Student: What is the target, and where does the binder sit on it?

Tutor: It is CMP-binding-factor 1 from Staphylococcus, possibly just one domain of it. The site is a patch of strands and loops, with exposed aromatic side chains among charged ones. All the structures and binding changes we discuss are computed, and none is measured.

Student: The target sequence is MRNIENLNPGDSVDHFFLVHKATQGVTAQGKDYMTLHLQDKSGEIEAKFWTATKNDMATIKPEEIVHVKGDIINYRGNKQMKVNQIRLATTEDQLKTEQFVDGALYHRQKYKKRFLIIC

The starting design, a 90-residue minibinder, is QNAFDKAVDAAYEKYMPSGFDVMEFEDDDGTAVAFGSSSGEFLIIYADGTVTQTKAEDLPEKIIKKMAKTAPKSIKKVLKKALKKKKKKQ

Backbone model:
């Protein structure tokens, strides 16, 4: 099991993450890219998707689960992910949101918190 | 701020969208930053401000080994191939 906390520069990833934050950027040469903050139960990692298309920017949003193929790099002393391929998860992937969040970090979803508390 | 950080950030914005990978390694004068392609082309910015453009096979073995520790898989393959080539010539 490859949790974010256990990833090191030089590692590759080929699994699912929850999108916590997704922002668009433009380089000085005018090329669009995305910066993503991807999370699982163990933590969060900043990711750069340098080859993002307009469709990617329209579909990859916070709270979505994504399948990512990427590489872990070190940039200015911090680990970062370079996204090579990304897609939205589908129902066929049989994923549950709780796999990607600490219960405390997921307090914004009241239904999940209420459901867990009811005995 | 300082010239090293500016050079690294400029190279990052120029080369990462072009399919390069970035990696860091410790050199004698401090942390150096390298940008490498799967074709074996490298740009290295050293802590003293020196900028070198080179190919993997032209790098000293010491630097190849250091870069390979943190390089992404595709760049690791390029570096390891270059290292094997150098050892065969010895």

How do they meet?

Tutor: In the model, the binder's first helix lays Y12 and M16 against the target's W50, while its D5 and D9 form salt bridges with the target's R76. The binder's first strand sets V22 and E24 along the target's I73 to Y75. Farther along the binder, T70 and P72 rest against the target's P9 and D71, respectively.

Student: What does the binder mutation D9E do?

Tutor: It is predicted to be neutral. This first-helix aspartate has a salt bridge with the target's R76 and a hydrogen bond to its Y75. The longer glutamate keeps only the salt bridge, which may be enough here. The starting design stays.

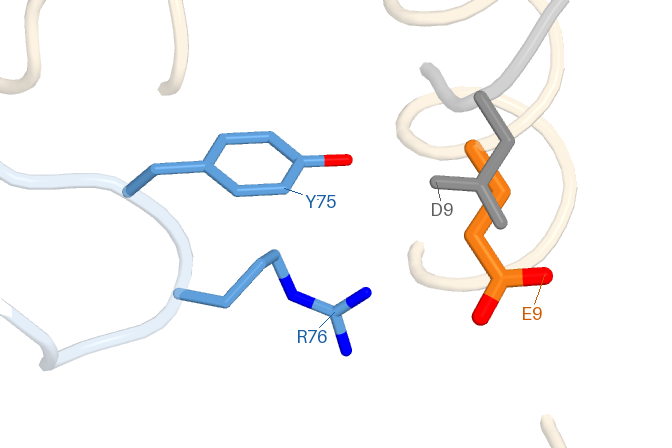
D9E beside the target's Y75 and R76, with the old side chain gray, the new one orange and target residues blue. Only one of the repeated predictions is pictured each time, with dashes for its possible hydrogen bonds; the description keeps to bonds found in a majority of the models.

Student: And K73R?

Tutor: That is predicted to be harmless, with no gain either, so it is set aside. The third-helix lysine only grazes the target's G10, S12 and D71, and arginine finds no lasting partner. Elsewhere, the binder's D9 settles against the target's R76.

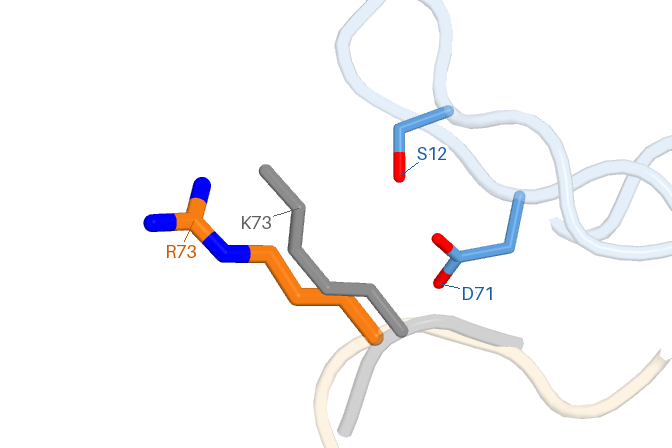
K73R with the target's S12 and D71.

Student: What about D21S+E41N?

Tutor: This mutant is predicted to be beneficial and becomes the best design so far. D21, in the first strand, has a salt bridge with the target's K82 but also lies near its negative D71. Serine gives up the bridge and only brushes K82, yet removes the like-charge pairing, which may be the better bargain. Position 41, in the third strand, has no stable target contact either way, though its share cannot be separated out.

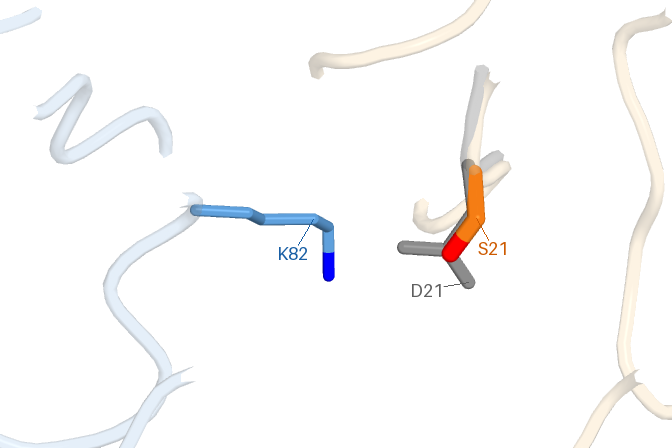
D21S with the target's K82.

Student: How does Y12R+E24I fare on that background?

Tutor: It is expected to hurt badly and is dropped. Y12 lies against the target's W50 and Y75 and hydrogen-bonds to its Q80, while E24 hydrogen-bonds to the target's N74 and R76 backbone. Arginine lacks the aromatic ring, and isoleucine has no polar side-chain group. Either could matter, but the mutant cannot be placed reliably, so its contacts are unknown.

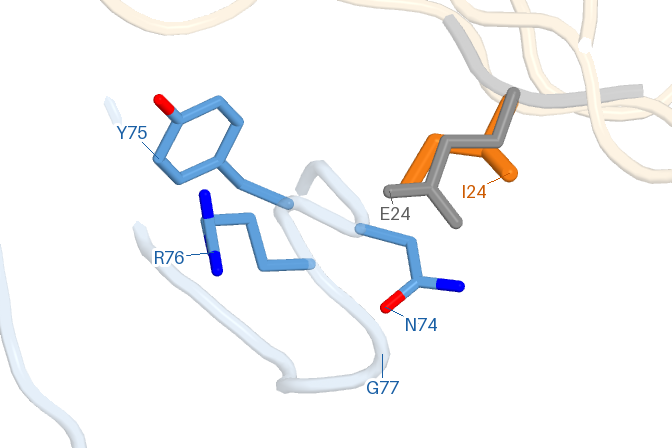
E24I overlaid on the earlier pose, with the target's N74, Y75, R76 and G77.

Student: What happens with D5E+Y12K?

Tutor: The calculation strongly disfavors it, and the binding geometry is uncertain. In the first helix, glutamate keeps the charge that D5 offers the target's R76. Lysine is the more drastic change, putting a flexible, charged chain where a ring meets the target's W50 and Y75. I suspect that one, without proof.

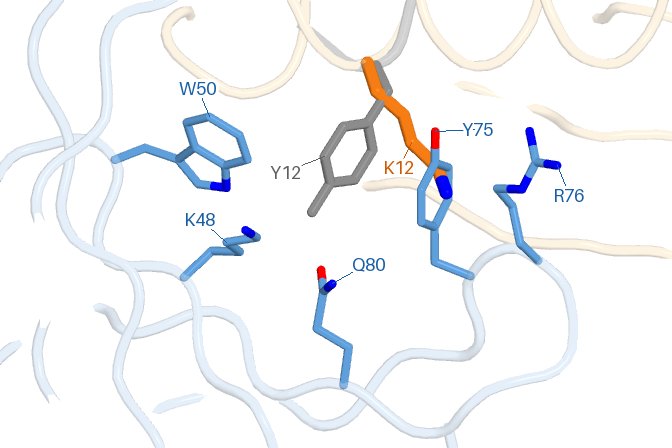
Y12K overlaid on the earlier pose, with the target's K48, W50, Y75, R76 and Q80.

Student: And Y12V+P17E?

Tutor: This pair is predicted to be very harmful, with no dependable placement. Valine is hydrophobic but probably too short to stand in for tyrosine. P17, in the loop after the first helix, leans on the target's K31 and W50, and glutamate would replace that rigid nonpolar ring with a mobile charge.

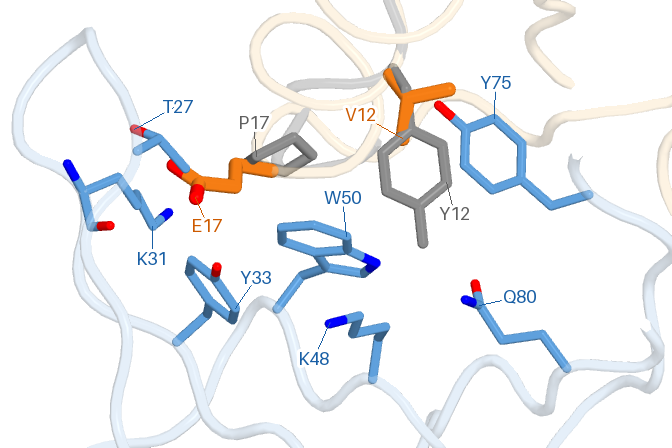
Y12V+P17E overlaid on the earlier pose, with target residues including K31, W50, Y75 and Q80.

Student: What does E13T+A71V do?

Tutor: It is predicted to be deleterious and is not kept. E13, in the first helix, hydrogen-bonds to the backbone of the target's A28, whereas threonine rests against its T27 instead. The binder's P17 also loses touch with the target's K31. Loop position 71 just skims the target's G10 before and after, so the visible losses lie near the helix.

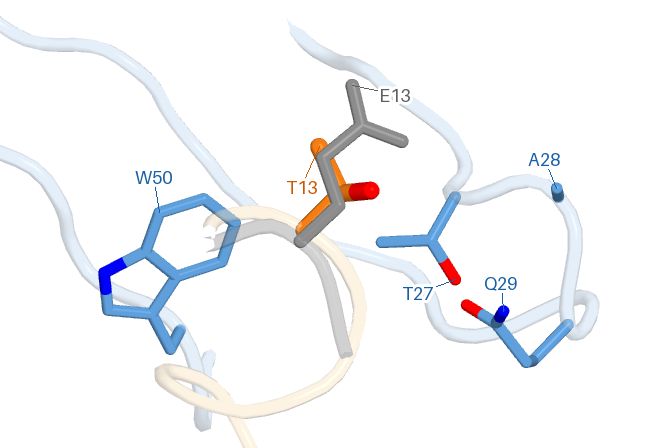
E13T with the target's T27, A28, Q29 and W50.

Student: How about V22E+A71R?

Tutor: A large loss of predicted binding follows, and the model cannot settle on an arrangement. V22 sits against the target's I73 and Y75, where a carboxylate would probably be costly to bury. Arginine also adds bulk and charge to the loop near the target's G10, so the blame may be shared.

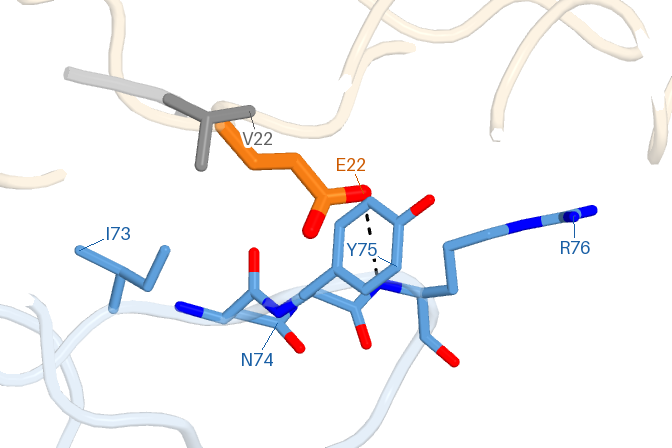
V22E with the target's I73, N74, Y75 and R76.

Student: What is the prediction for Q1E+Y12W?

Tutor: It is strongly disfavored by the calculation, with no trustworthy complex. The binder's terminal Q1 has no regular partner, which points toward position 12. Tryptophan is aromatic, but it is larger and lacks tyrosine's hydroxyl for the target's Q80. Shape and hydrogen bonding may both count there.

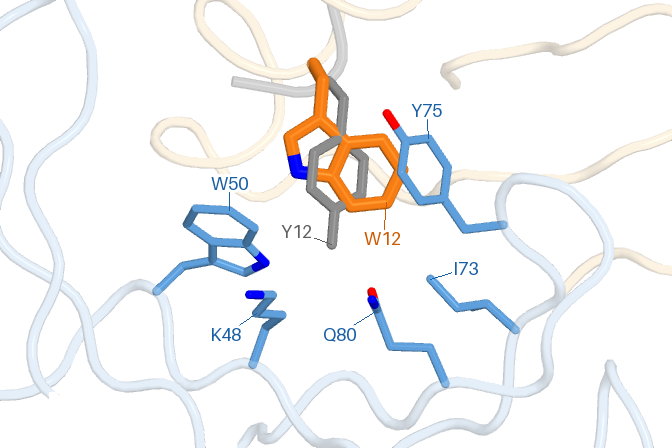
Y12W overlaid on the earlier pose, with the target's K48, W50, I73, Y75 and Q80.

Student: And F20D+A71G?

Tutor: That mutant is expected to hurt a great deal, and its position on the target is unclear. These loop residues make only glancing contact, F20 with the target's K82 and A71 with its G10, so the contacts explain little. Losing a large hydrophobic group and adding a flexible glycine might unsettle the binder's own fold.

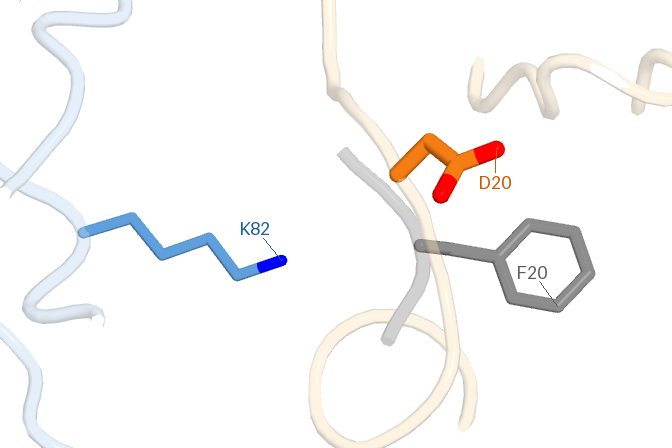
F20D with the target's K82.

Student: What about P17Q+E24L?

Tutor: The prediction is severely deleterious, again without a reliable placement. Glutamine removes the proline ring from beside the target's W50, and leucine cannot make side-chain hydrogen bonds near the target's N74 and R76. Their effects cannot be told apart.

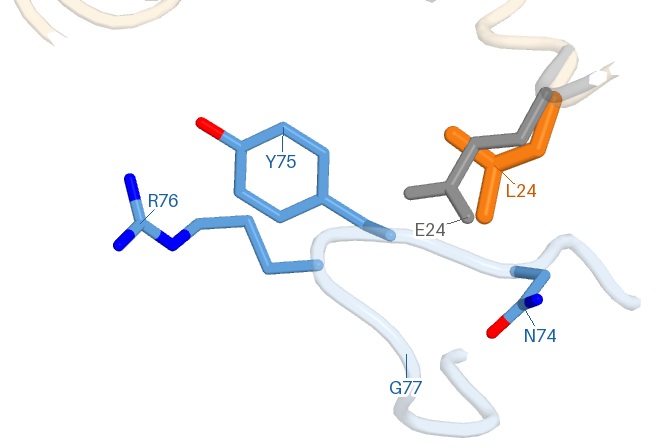
E24L overlaid on the earlier pose, with the target's N74, Y75, R76 and G77.

Student: How does Q1R+M16L come out?

Tutor: It is predicted to be harmful, though less so than the previous mutant, and its geometry is doubtful. Q1 holds nothing on the target, while M16 nestles against the target's W50 and K82. Branched leucine may fit that space less well than pliable methionine.

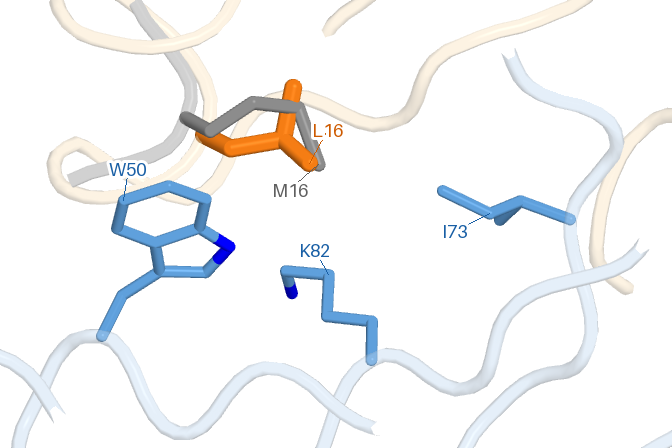
M16L with the target's W50, I73 and K82.

Student: And K14L+T70S?

Tutor: The calculation heavily disfavors this pair and leaves its placement unresolved. K14, in the first helix, hardly reaches the target's Q29. T70, in the second helix, presses against the target's P9 and shares a backbone hydrogen bond with its G10. Serine lacks threonine's methyl group, which might loosen that contact, although K14L could contribute too.

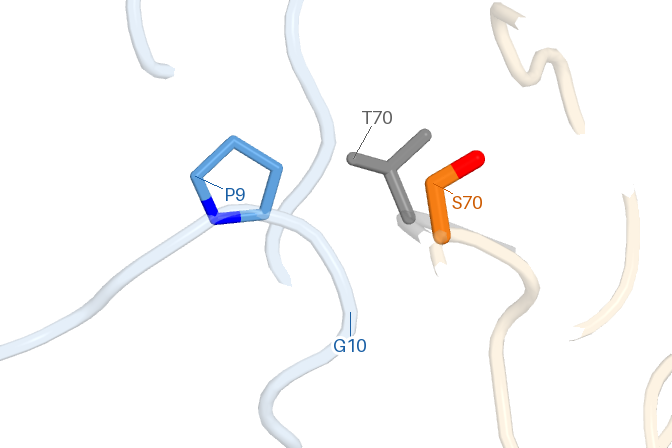
T70S with the target's P9 and G10.

Student: What does D9N+S21M do?

Tutor: It is expected to hurt considerably, with no credible complex to inspect. D9 engages the target's Y75 and R76, and asparagine removes the charge needed for the salt bridge. Since glutamate is tolerated there, charge may matter more than length. Methionine also adds bulk near the target's K82, so the cause stays open.

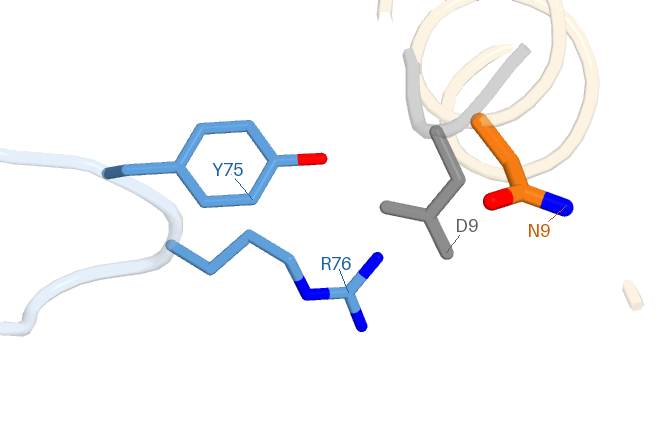
D9N overlaid on the earlier pose, with the target's Y75 and R76.

Student: What about T70V alone?

Tutor: It is predicted to be helpful and joins D21S+E41N in the best design so far. Valine keeps both the contact with the target's P9 and the backbone hydrogen bond to its G10. Swapping a hydroxyl for a methyl plausibly suits the nonpolar proline, consistent with the poor showing of the serine mutant. The gain comes even though the binder's P17 slips off the target's K31, and its V22 off the target's Y75.

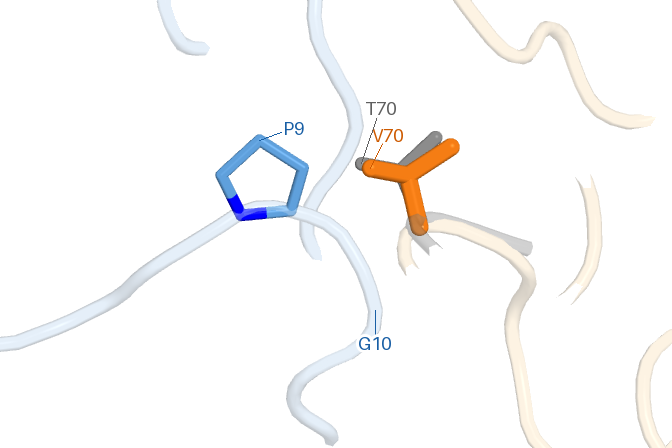
T70V with the target's P9 and G10.

Student: How does S37D+K73P fare?

Tutor: The calculation favors it, so both mutations are carried forward. Position 37, in the second strand, stays clear of the target. K73 has no persistent contact in this background, and proline only brushes the target's G10, S12 and D71. The contacts hardly explain the gain, though proline might stiffen the start of the third helix.

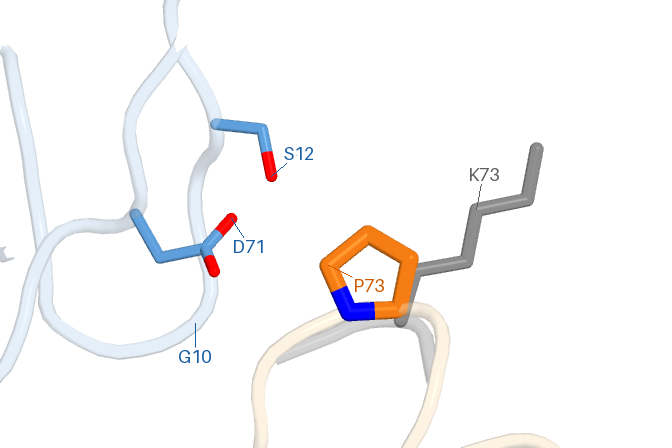
K73P with the target's G10, S12 and D71.

Student: And E24Y+K76R?

Tutor: This mutant is expected to help, and both mutations are kept. Like glutamate, tyrosine lies along the target's N74 and Y75 and hydrogen-bonds to its R76 backbone, though the bond to its G77 is lost. Tyrosine offers a broad ring with a polar tip, which isoleucine and leucine lack. In the binder's third helix, K76 has no firm contact at this stage, whereas arginine hydrogen-bonds to the backbone of the target's G10. Either mutation could supply the gain.

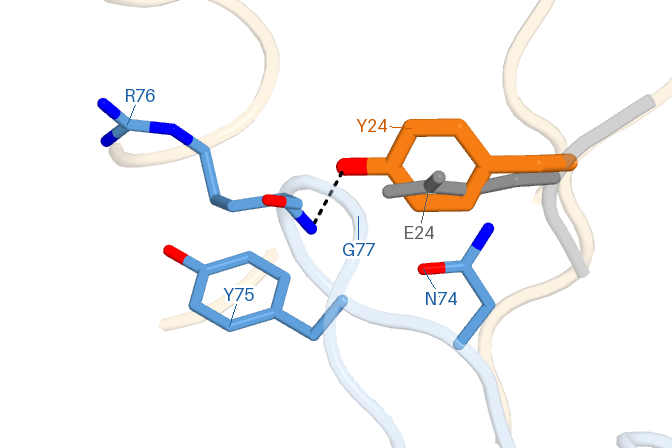
E24Y with the target's N74, Y75, R76 and G77.

Student: Which design is best overall?

Tutor: The one combining D21S+E24Y+S37D+E41N+T70V+K73P+K76R. It is predicted to bind far better than the start, and its interface is modelled with confidence.

Its sequence is QNAFDKAVDAAYEKYMPSGFSVMYFEDDDGTAVAFGDSSGNFLIIYADGTVTQTKAEDLPEKIIKKMAKVAPPSIRKVLKKALKKKKKKQ

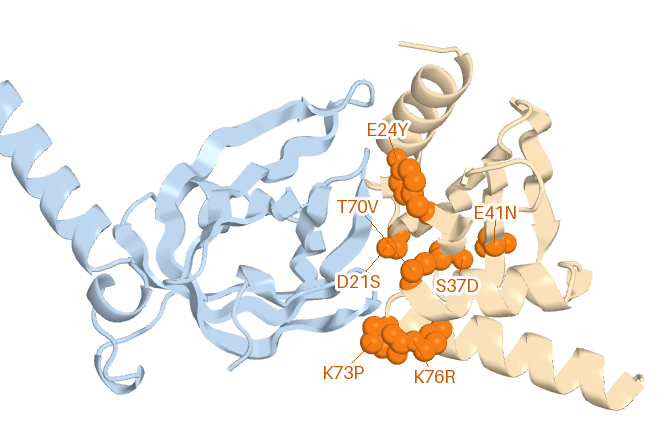
The final complex, with the target pale blue, the binder pale orange and side chains that differ from the start as orange spheres.

Student: So what does this target want from a binder?

Tutor: The predictions favor a tyrosine at binder position 12, meeting the target's W50, Y75 and Q80, with M16 and P17 also covering that tryptophan. They favor an acid at position 9 for the target's R76, a compact hydrophobic residue at 22 for its I73, and a side chain at 24 that can both lie along the strand and hydrogen-bond. Near the target's G10, they favor valine at 70 and arginine at 76, both bonding to its backbone, with P72 against the target's D71. A small neutral residue at 21 also appears to suit.

They argue against replacing Y12 or P17, putting charge at 22, neutralizing position 9, or using a purely aliphatic side chain at 24. Those warnings all come from paired mutations, so each is an inference about the individual position.